Substitutions in a minibinder against a Microbacterium TfoX N-terminal domain-containing protein

The surface covered by the binder was a methionine-rich patch of strands and loops, bordered by lysines and arginines, on the TfoX N-terminal domain-containing protein from Microbacterium. The binder was a helical miniprotein of 88 residues. All structures and binding effects described here were computed, and none was measured.

Target sequence: MAYDEELADRIRAYAPVSDDATEMKMFGGIAWMLRGHMYAGITRSSLMVPVGRDGMDEAIARGAKPMTMGSKTMAGFVTVDDPTDEQLAEWIGASVERVAQLPPKEKNPKRATA

Starting binder sequence: SDEEEIKILKNLAKYLNVPENSEKAKEAAFMFMVVRETTEDPEFEKILYNLVEEGVSKEKIKEYAKKYPKYAEQLESLFEAIEEKVKQ

This is the structural model for those sequences.
């Protein structure tokens, strides 16, 4: 049990209903993808949201924390600890809206199938 | 795929000098995957795929930073962050 499955089920309640929406489960972690772009993930028990480098200041002002690895900030990512359902709806909704405006990503260029 | 996951995990475990089945190795592998799959730059994405294929090491990262100077800072910062995370 590598990621918070209760949090994952709560995130799924706000996931878009789309043929282009998928889950990526690897290394005991999980991320949610739309048209090849991640819009949410779980790091330990926190919601992780990619907000883009330009979105960092606004996200922090709204109460998110910069995502860190040790003392280093991972630019373009924020975390929300112990999110409420209202926070999940807000953060996931905004992230999906942002990602939906991006051009679709190419499929994995390395190998299409195993 | 299982082969790609195993390769990433082996590379990062070796790079960090930790067991492959450790939580540190898994966490590093997940974060590497997140960065590779979320980058909006296809050339950087391809560089990260190639780095795993050739083998991740401090020497190889330095070699890639010289070969791709446009991406040197991003590449070095990623692996510095990965190293710092596992020291906690």
């Amino acid at each position: 049990m590598a990621y918070d499955e209760e949090l994952a089920d709560r995130i799924r309640a706000y996931a878009p209903v789309s043929d282009d929406a998928t889950e990526m489960k690897m290394f005991g972690g999980i991320a949610w993808m739309l048209r090849g772009h991640m819009y949410a993930g779980i790091t330990r028990s926190s919601l992780m949201v990619p907000v883009g480098r330009d979105g960092m200041d606004e996200a922090i002002a709204r109460g998110a924390k910069p995502m860190t690895m040790g003392s280093k900030t991972m630019a373009g990512f924020v975390t929300v600890d112990d999110p409420t359902d209202e926070q999940l709806a807000e953060w996931i909704g905004a992230s999906v809206e942002r990602v939906a405006q991006l051009p679709p990503k190419e499929k994995n260029p390395k190998r299409a199938t195993a | 795929s299982d082969e790609e996951e195993i390769k990433i995990l082996k590379n990062l475990a070796k790079y960090l000098n930790v067991p492959e089945n450790s939580e540190k190795a898994k966490e590093a592998a997940f974060m590497f995957m997140v960065v590779r799959e979320t980058t909006e730059d296809p050339e950087f994405e391809k560089i990260l795929y190639n780095l795993v294929e050739e083998g991740v090491s401090k020497e190889k990262i330095k070699e890639y930073a010289k070969k791709y100077p446009k991406y040197a800072e991003q590449l070095e910062s990623l692996f510095e962050a990965i190293e710092e995370k596992v020291k906690q």

In the starting model, binder helix 2 lay across target M24, M26, F27, M38, M48 and F77. Helix 1 met target M26 and F27, helix 5 covered the target loop from M69 to K72, and helix 3 reached the target's C-terminal tail. Each round was compared with the baseline, meaning the best design up to that point. Substitutions always refer to the binder.

In round 1, the F30K+E40W variant was predicted to bind less avidly than the starting design. Binder F30, in helix 2, had rested against target F27, G29 and I30, while the binder's loop residue E40 had formed a salt bridge with target R98. The variant could not be placed reliably on the target. Putting a charged lysine against nonpolar surface was a plausible cause, although its effect could not be separated from that of E40W.

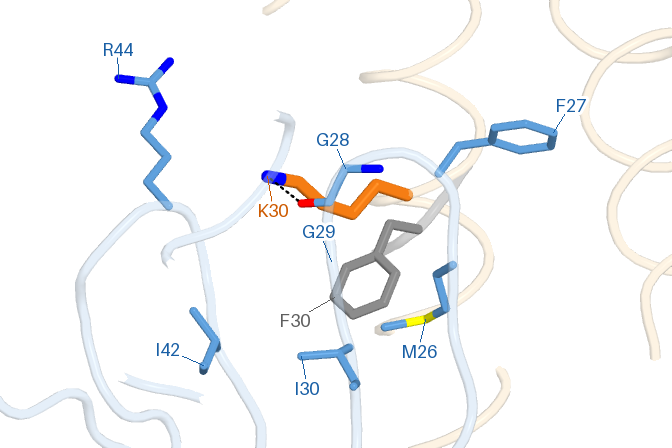
F30K near target F27, G29 and I30, with the old side chain in gray, the new one in orange and target residues in blue. The close-ups each come from a single predicted structure, whose polar contacts are dashed; some don't hold up in repeat predictions, and the text doesn't count them.

In round 2, modelling suggested that V34I+E80L did not appreciably affect recognition of the target. In helix 2, isoleucine kept the valine's contacts with target M38 and M48 but lost F77. In helix 5, leucine gave up the salt bridge to target K72 and found no lasting partner. That salt bridge therefore appeared dispensable, unless the substitutions offset each other. Neither was kept.

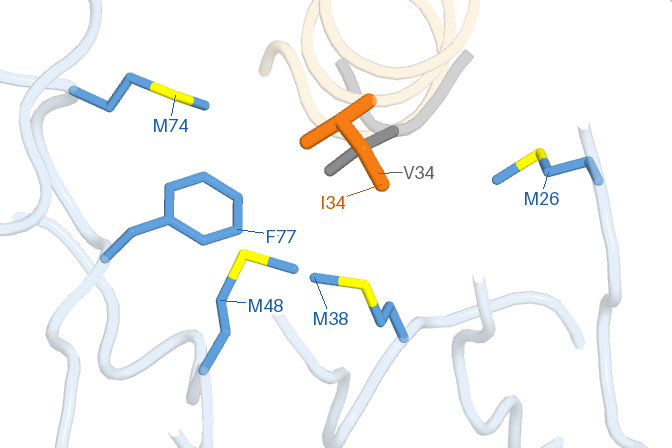
V34I beside target M38, M48 and F77.

Round 3 set I8M+A81W against the baseline, and predicted binding was equivalent. Methionine in helix 1 lay against target F27, as isoleucine had. In helix 5, alanine had touched target M69 and K72, whereas tryptophan reached M67, M69 and M74. The salt bridge from binder E4 to target K110 was lost. The methionine-rich loop seemed to have room for a large ring, but the pair brought no net gain and was set aside.

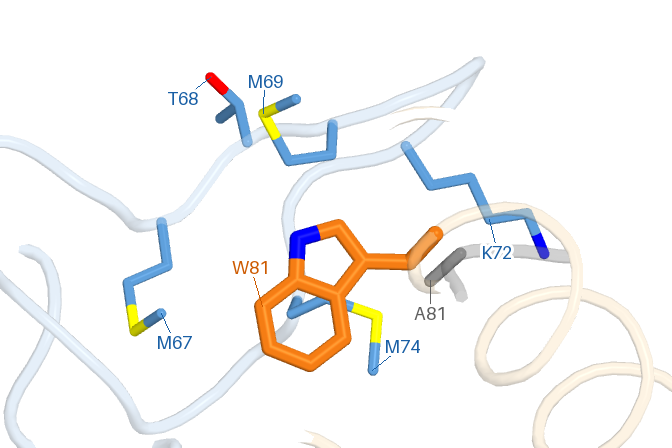
A81W beside target M67, M69, K72 and M74.

In round 4, the E3L variant was expected to bind about as well as the baseline. Neither side chain at this helix 1 position made persistent contact with the target, which probably explained the indifference. Elsewhere, binder K26 gained contact with target F27, while binder E4 and E37 parted from target K110 and M24, respectively. The baseline was unchanged.

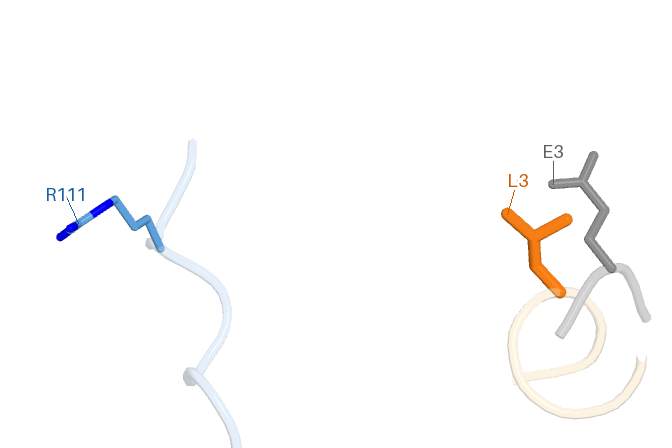
E3L shown with target R111.

In round 5, the calculations indicated that E45Y left recognition essentially unchanged. The helix 3 glutamate had only grazed target K105 and P109. Tyrosine settled against both and formed a hydrogen bond to the backbone of target K107. Binder K46 also reached target P109, although binder E4 again lost its salt bridge. Extra contact with this possibly flexible tail seemed to be worth little, and E45Y was not retained.

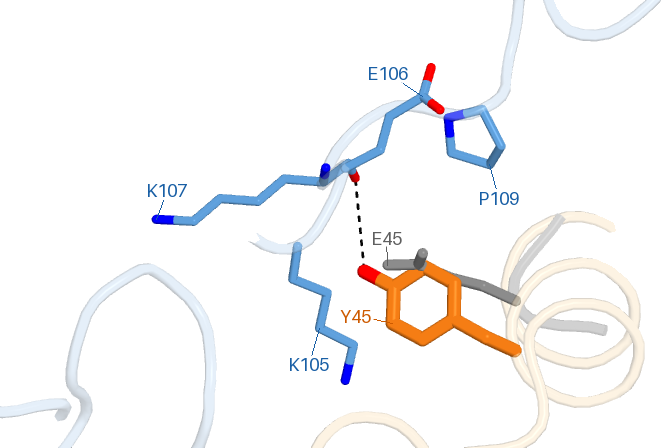
E45Y alongside target K105, E106, K107 and P109.

Round 6 compared K26V+Y49E with the baseline, and predicted binding was weaker. Binder K26, in helix 2, had lain at the edge of target F27. Binder Y49, in helix 3, had rested on target N108 and K110, with a hydrogen bond to N108. No dependable arrangement of the new complex emerged, so the loss could not be traced to either substitution.

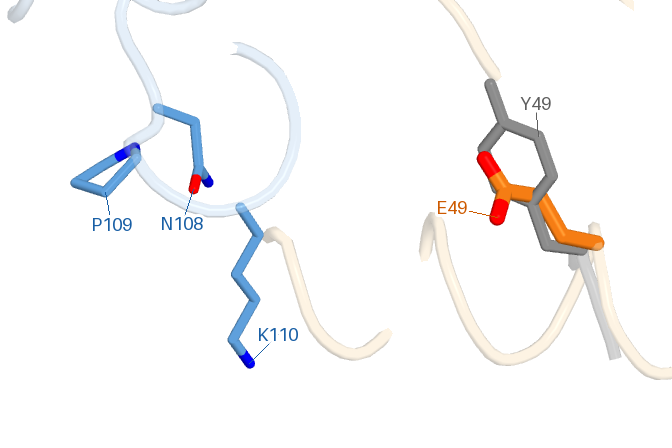
Y49E with target N108, P109 and K110.

In round 7, the E27K+E80M variant was computed to bind less avidly than the baseline. Both glutamates had formed salt bridges, E27 in helix 2 with target R44 and E80 with target K72. The variant's position on the target was uncertain. Because losing E80 had been tolerated in round 2, repulsion between the new lysine and target R44 was the likelier explanation. The starting design remained the baseline.

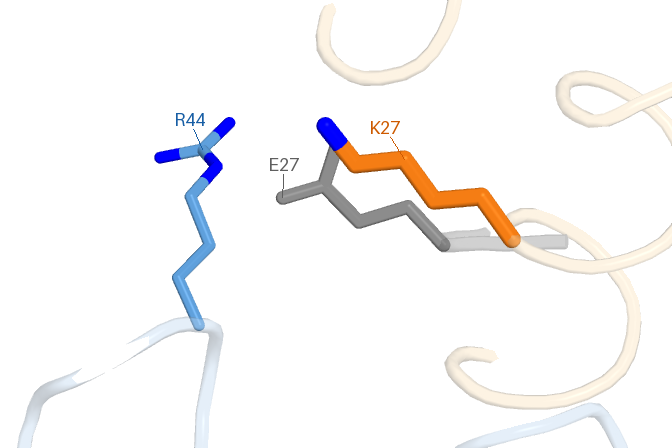
E27K shown with target R44.

In round 8, modelling suggested that E37L greatly enhanced recognition of the target. The helix 2 glutamate had touched target M24 and made a backbone hydrogen bond to target K105. Leucine preserved both interactions and extended to target M26 and M33. A branched hydrocarbon probably suited this methionine cluster far better than a carboxylate, which is costly to remove from water.

Other contacts shifted as well. Binder K26 met target F27, binder F30 met target M26, and binder R36 added a backbone hydrogen bond to target K105. Binder E4, E5 and M33 lost their respective contacts with target K110, M26 and F27. The E37L variant became the baseline.

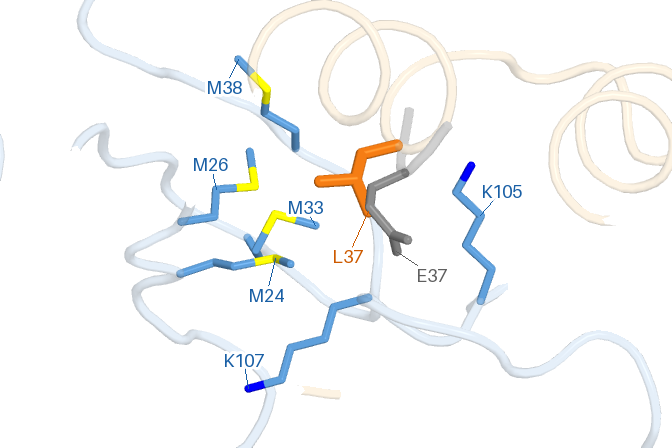
E37L among target M24, M26, M33 and K105.

Round 9 weighed E4K against the new baseline, and computed binding was weaker. This helix 1 position only brushed target N108 with either side chain. Binder M33 moved from target M24 to F27, and binder I82 gained contact with target M69. These contacts did not clearly explain the loss, though a positive charge near the target's basic tail may have been unfavorable. E4K was dropped.

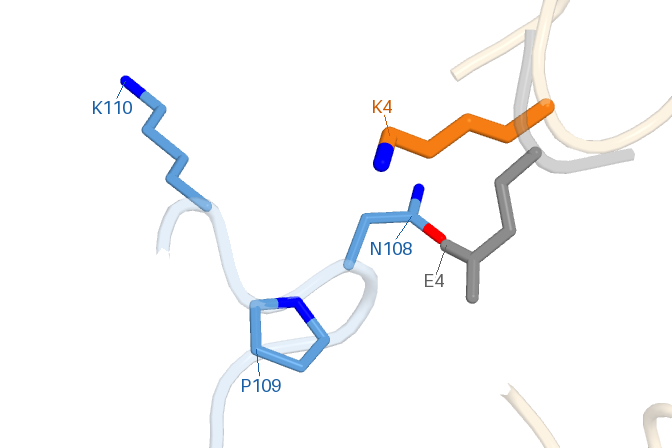
E4K near target N108, P109 and K110.

In round 10, the A81V variant was predicted to bind about as well as the baseline. Valine kept contact with target M69 and exchanged K72 for M74. Binder M31 also reached target M74, while binder E84 gained contact with target K72 and lost a hydrogen bond to the backbone of target S71. As in round 3, more bulk at binder position 81 offered no evident advantage, and alanine stayed.

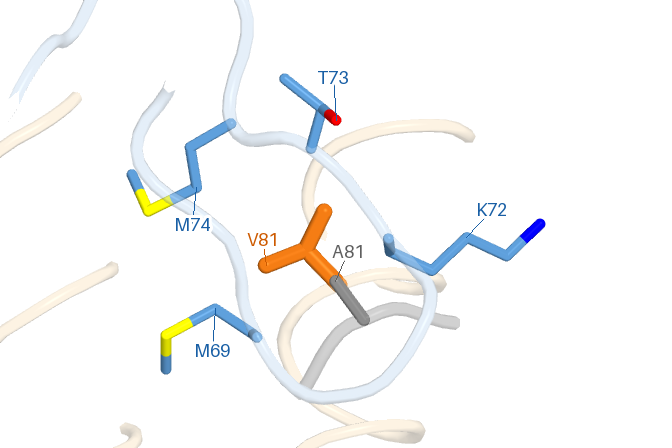
A81V beside target M69, K72 and M74.

In round 11, the calculations suggested that E27L hindered recognition. Glutamate and leucine both lay against target M1, and binder M33 regained target F27, so the contacts gave no direct explanation. Taken with round 7, the result hinted that a negative charge was useful near target R44. The glutamate was kept.

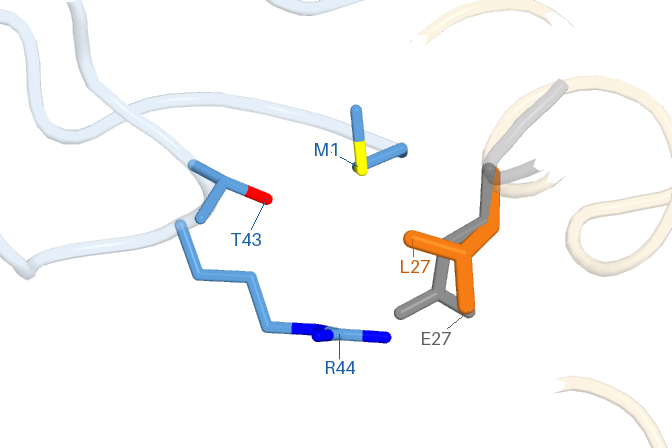
E27L with target M1, T43 and R44.

Round 12 set F30A+M33W+E45D+L78M against the baseline, and predicted binding was weaker. In the baseline, binder F30 spanned target M1, M26, F27, G29, I30 and M48, of which alanine retained only F27. Tryptophan at binder position 33, also in helix 2, kept target M24 and M26 and added F27. The shorter aspartate lost the salt bridge that binder E45 now made with target K105. Binder position 78, in helix 5, traded a marginal contact with target M74 for one with M69.

Elsewhere, binder E23 and K26 disengaged from target M1 and F27, respectively, and binder V35 reached target M69. Removal of the phenylalanine ring was the most conspicuous change, but its share of the loss was not isolated. None of these substitutions was kept.

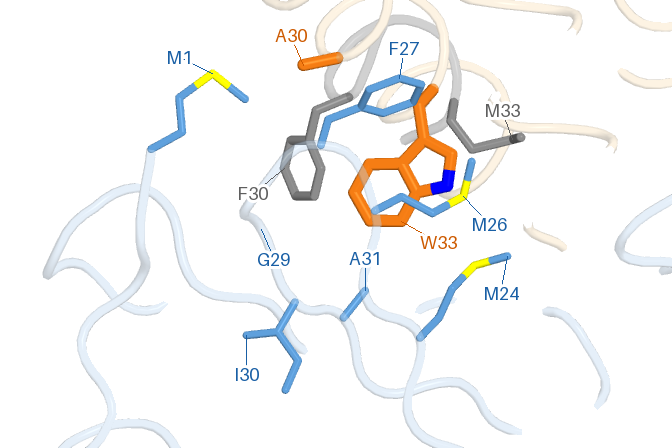
F30A and M33W with target M1, M24, M26, F27 and I30.

In round 13, the M33I+N50T variant was expected to bind less avidly than the baseline. Isoleucine kept target M26 but exchanged M24 for F27. In helix 3, threonine formed a hydrogen bond to the backbone of target A112, where asparagine had had no regular partner. Binder I8 and F30 lost target F27, however, and binder L37 lost target M26. The stiffer, beta-branched isoleucine may have disturbed its neighbors' packing. The baseline stood.

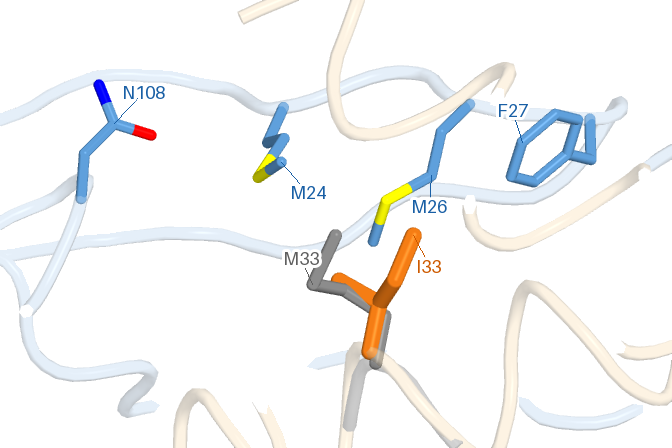
M33I beside target M24, M26 and F27.

In round 14, modelling indicated that F30Y+I82L enhanced recognition. Tyrosine preserved all of the phenylalanine's contacts and added a hydrogen bond to the backbone of target I30. In helix 5, leucine sat against target M69, which isoleucine had only skimmed. Binder E5, V35 and E84 gained contacts with target M26, F77 and K72, respectively. Binder K26 and M33 lost target F27 and M24, and binder E84 lost its hydrogen bond to the backbone of target S71.

A hydroxyl able to satisfy target backbone and a closer fit to the methionine loop were both plausible contributors. The substitutions were not tried separately, and both entered the baseline.

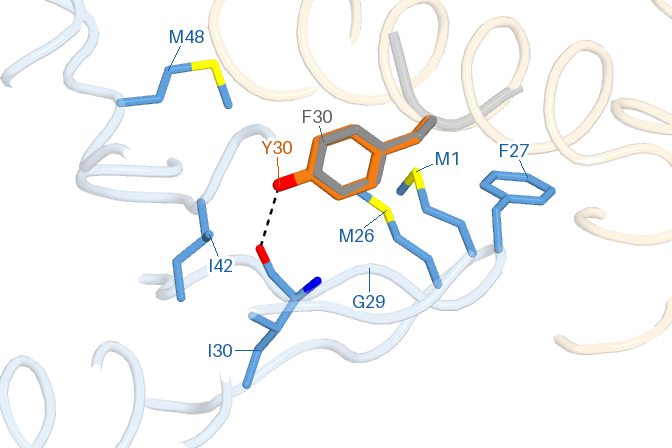
F30Y among target M26, F27, I30, I42 and M48.

Round 15 compared Y30E+Y49W with that baseline, and predicted binding was far weaker. Glutamate retained only target F27 from the tyrosine's broad footprint and lost the hydrogen bond to target I30. Tryptophan failed to maintain the contacts of binder Y49 with target P109 and K110. Binder L9, V34 and V35 also lost target F27, M38 and F77, respectively, although binder M33 regained target F27. In line with rounds 1 and 12, loss of the aromatic ring at binder position 30 was the probable main cause. The pair was discarded.

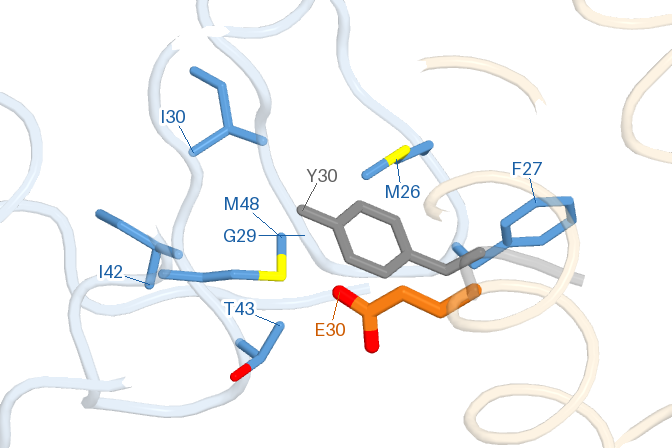
Y30E with target M26, F27, I30 and M48.

In round 16, the T39I+E40T+Y49S+E53G variant was predicted to bind more avidly than the baseline. In the loop after helix 2, isoleucine kept the backbone hydrogen bond to target K105. Binder E40 had formed a salt bridge with target R98 and touched L102, whereas threonine only approached target H37 and L102. In helix 3, serine gave up the tyrosine's contacts with the target's tail, and position 53 had no lasting contact before or after.

Binder Y30 gained a hydrogen bond to the backbone of target I42, and binder M33 met target F27, while binder E5 left target M26. The substituted positions mostly shed contacts, so they did not directly explain the gain; helix 2 may have seated better. All four substitutions were carried forward.

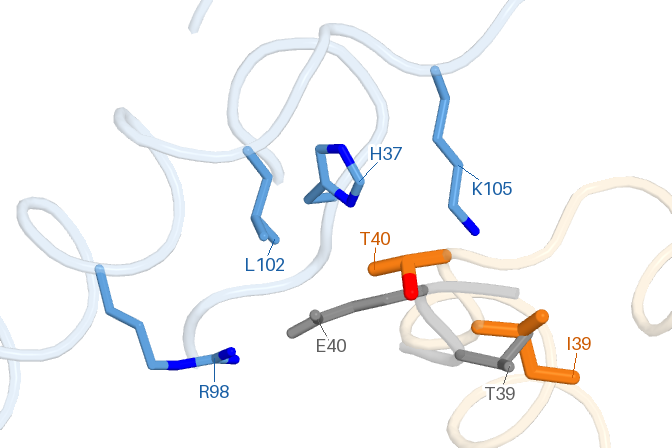
T39I and E40T near target H37, R98, L102 and K105.

The best design overall carried F30Y+E37L+T39I+E40T+Y49S+E53G+I82L. It was predicted to bind far better than the starting design, and its interface was modelled with confidence.

Final binder sequence: SDEEEIKILKNLAKYLNVPENSEKAKEAAYMFMVVRLTITDPEFEKILSNLVGEGVSKEKIKEYAKKYPKYAEQLESLFEALEEKVKQ

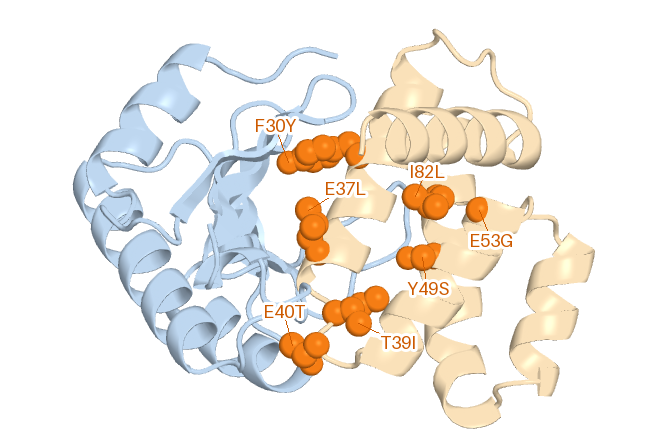
The final complex, with the target in pale blue, the binder in pale orange and side chains that differ from the start as orange spheres.

The predictions favored an interface carried by a largely nonpolar helix 2. The clearest preference was for leucine over glutamate at binder position 37, facing target M24, M26 and M33. Binder position 30 appeared to need an aromatic ring, with tyrosine also able to bond to the target backbone. Binder M31, M33, V34, V35 and T38 completed this face, and the backbone of binder residues 36, 37 and 39 held target K105. On the flanks, binder I8 and L9 covered target F27, and binder A81 and L82 covered target M69.

The predictions disfavored lysine at binder position 4 and removal of the glutamate at 27. They also disfavored charged or very small residues at 30 and replacement of the methionine at 33, although that evidence came from combined substitutions. Added bulk at binder position 81 and extra contact with the target's tail brought no predicted benefit, whereas a nonpolar match to the central methionines did.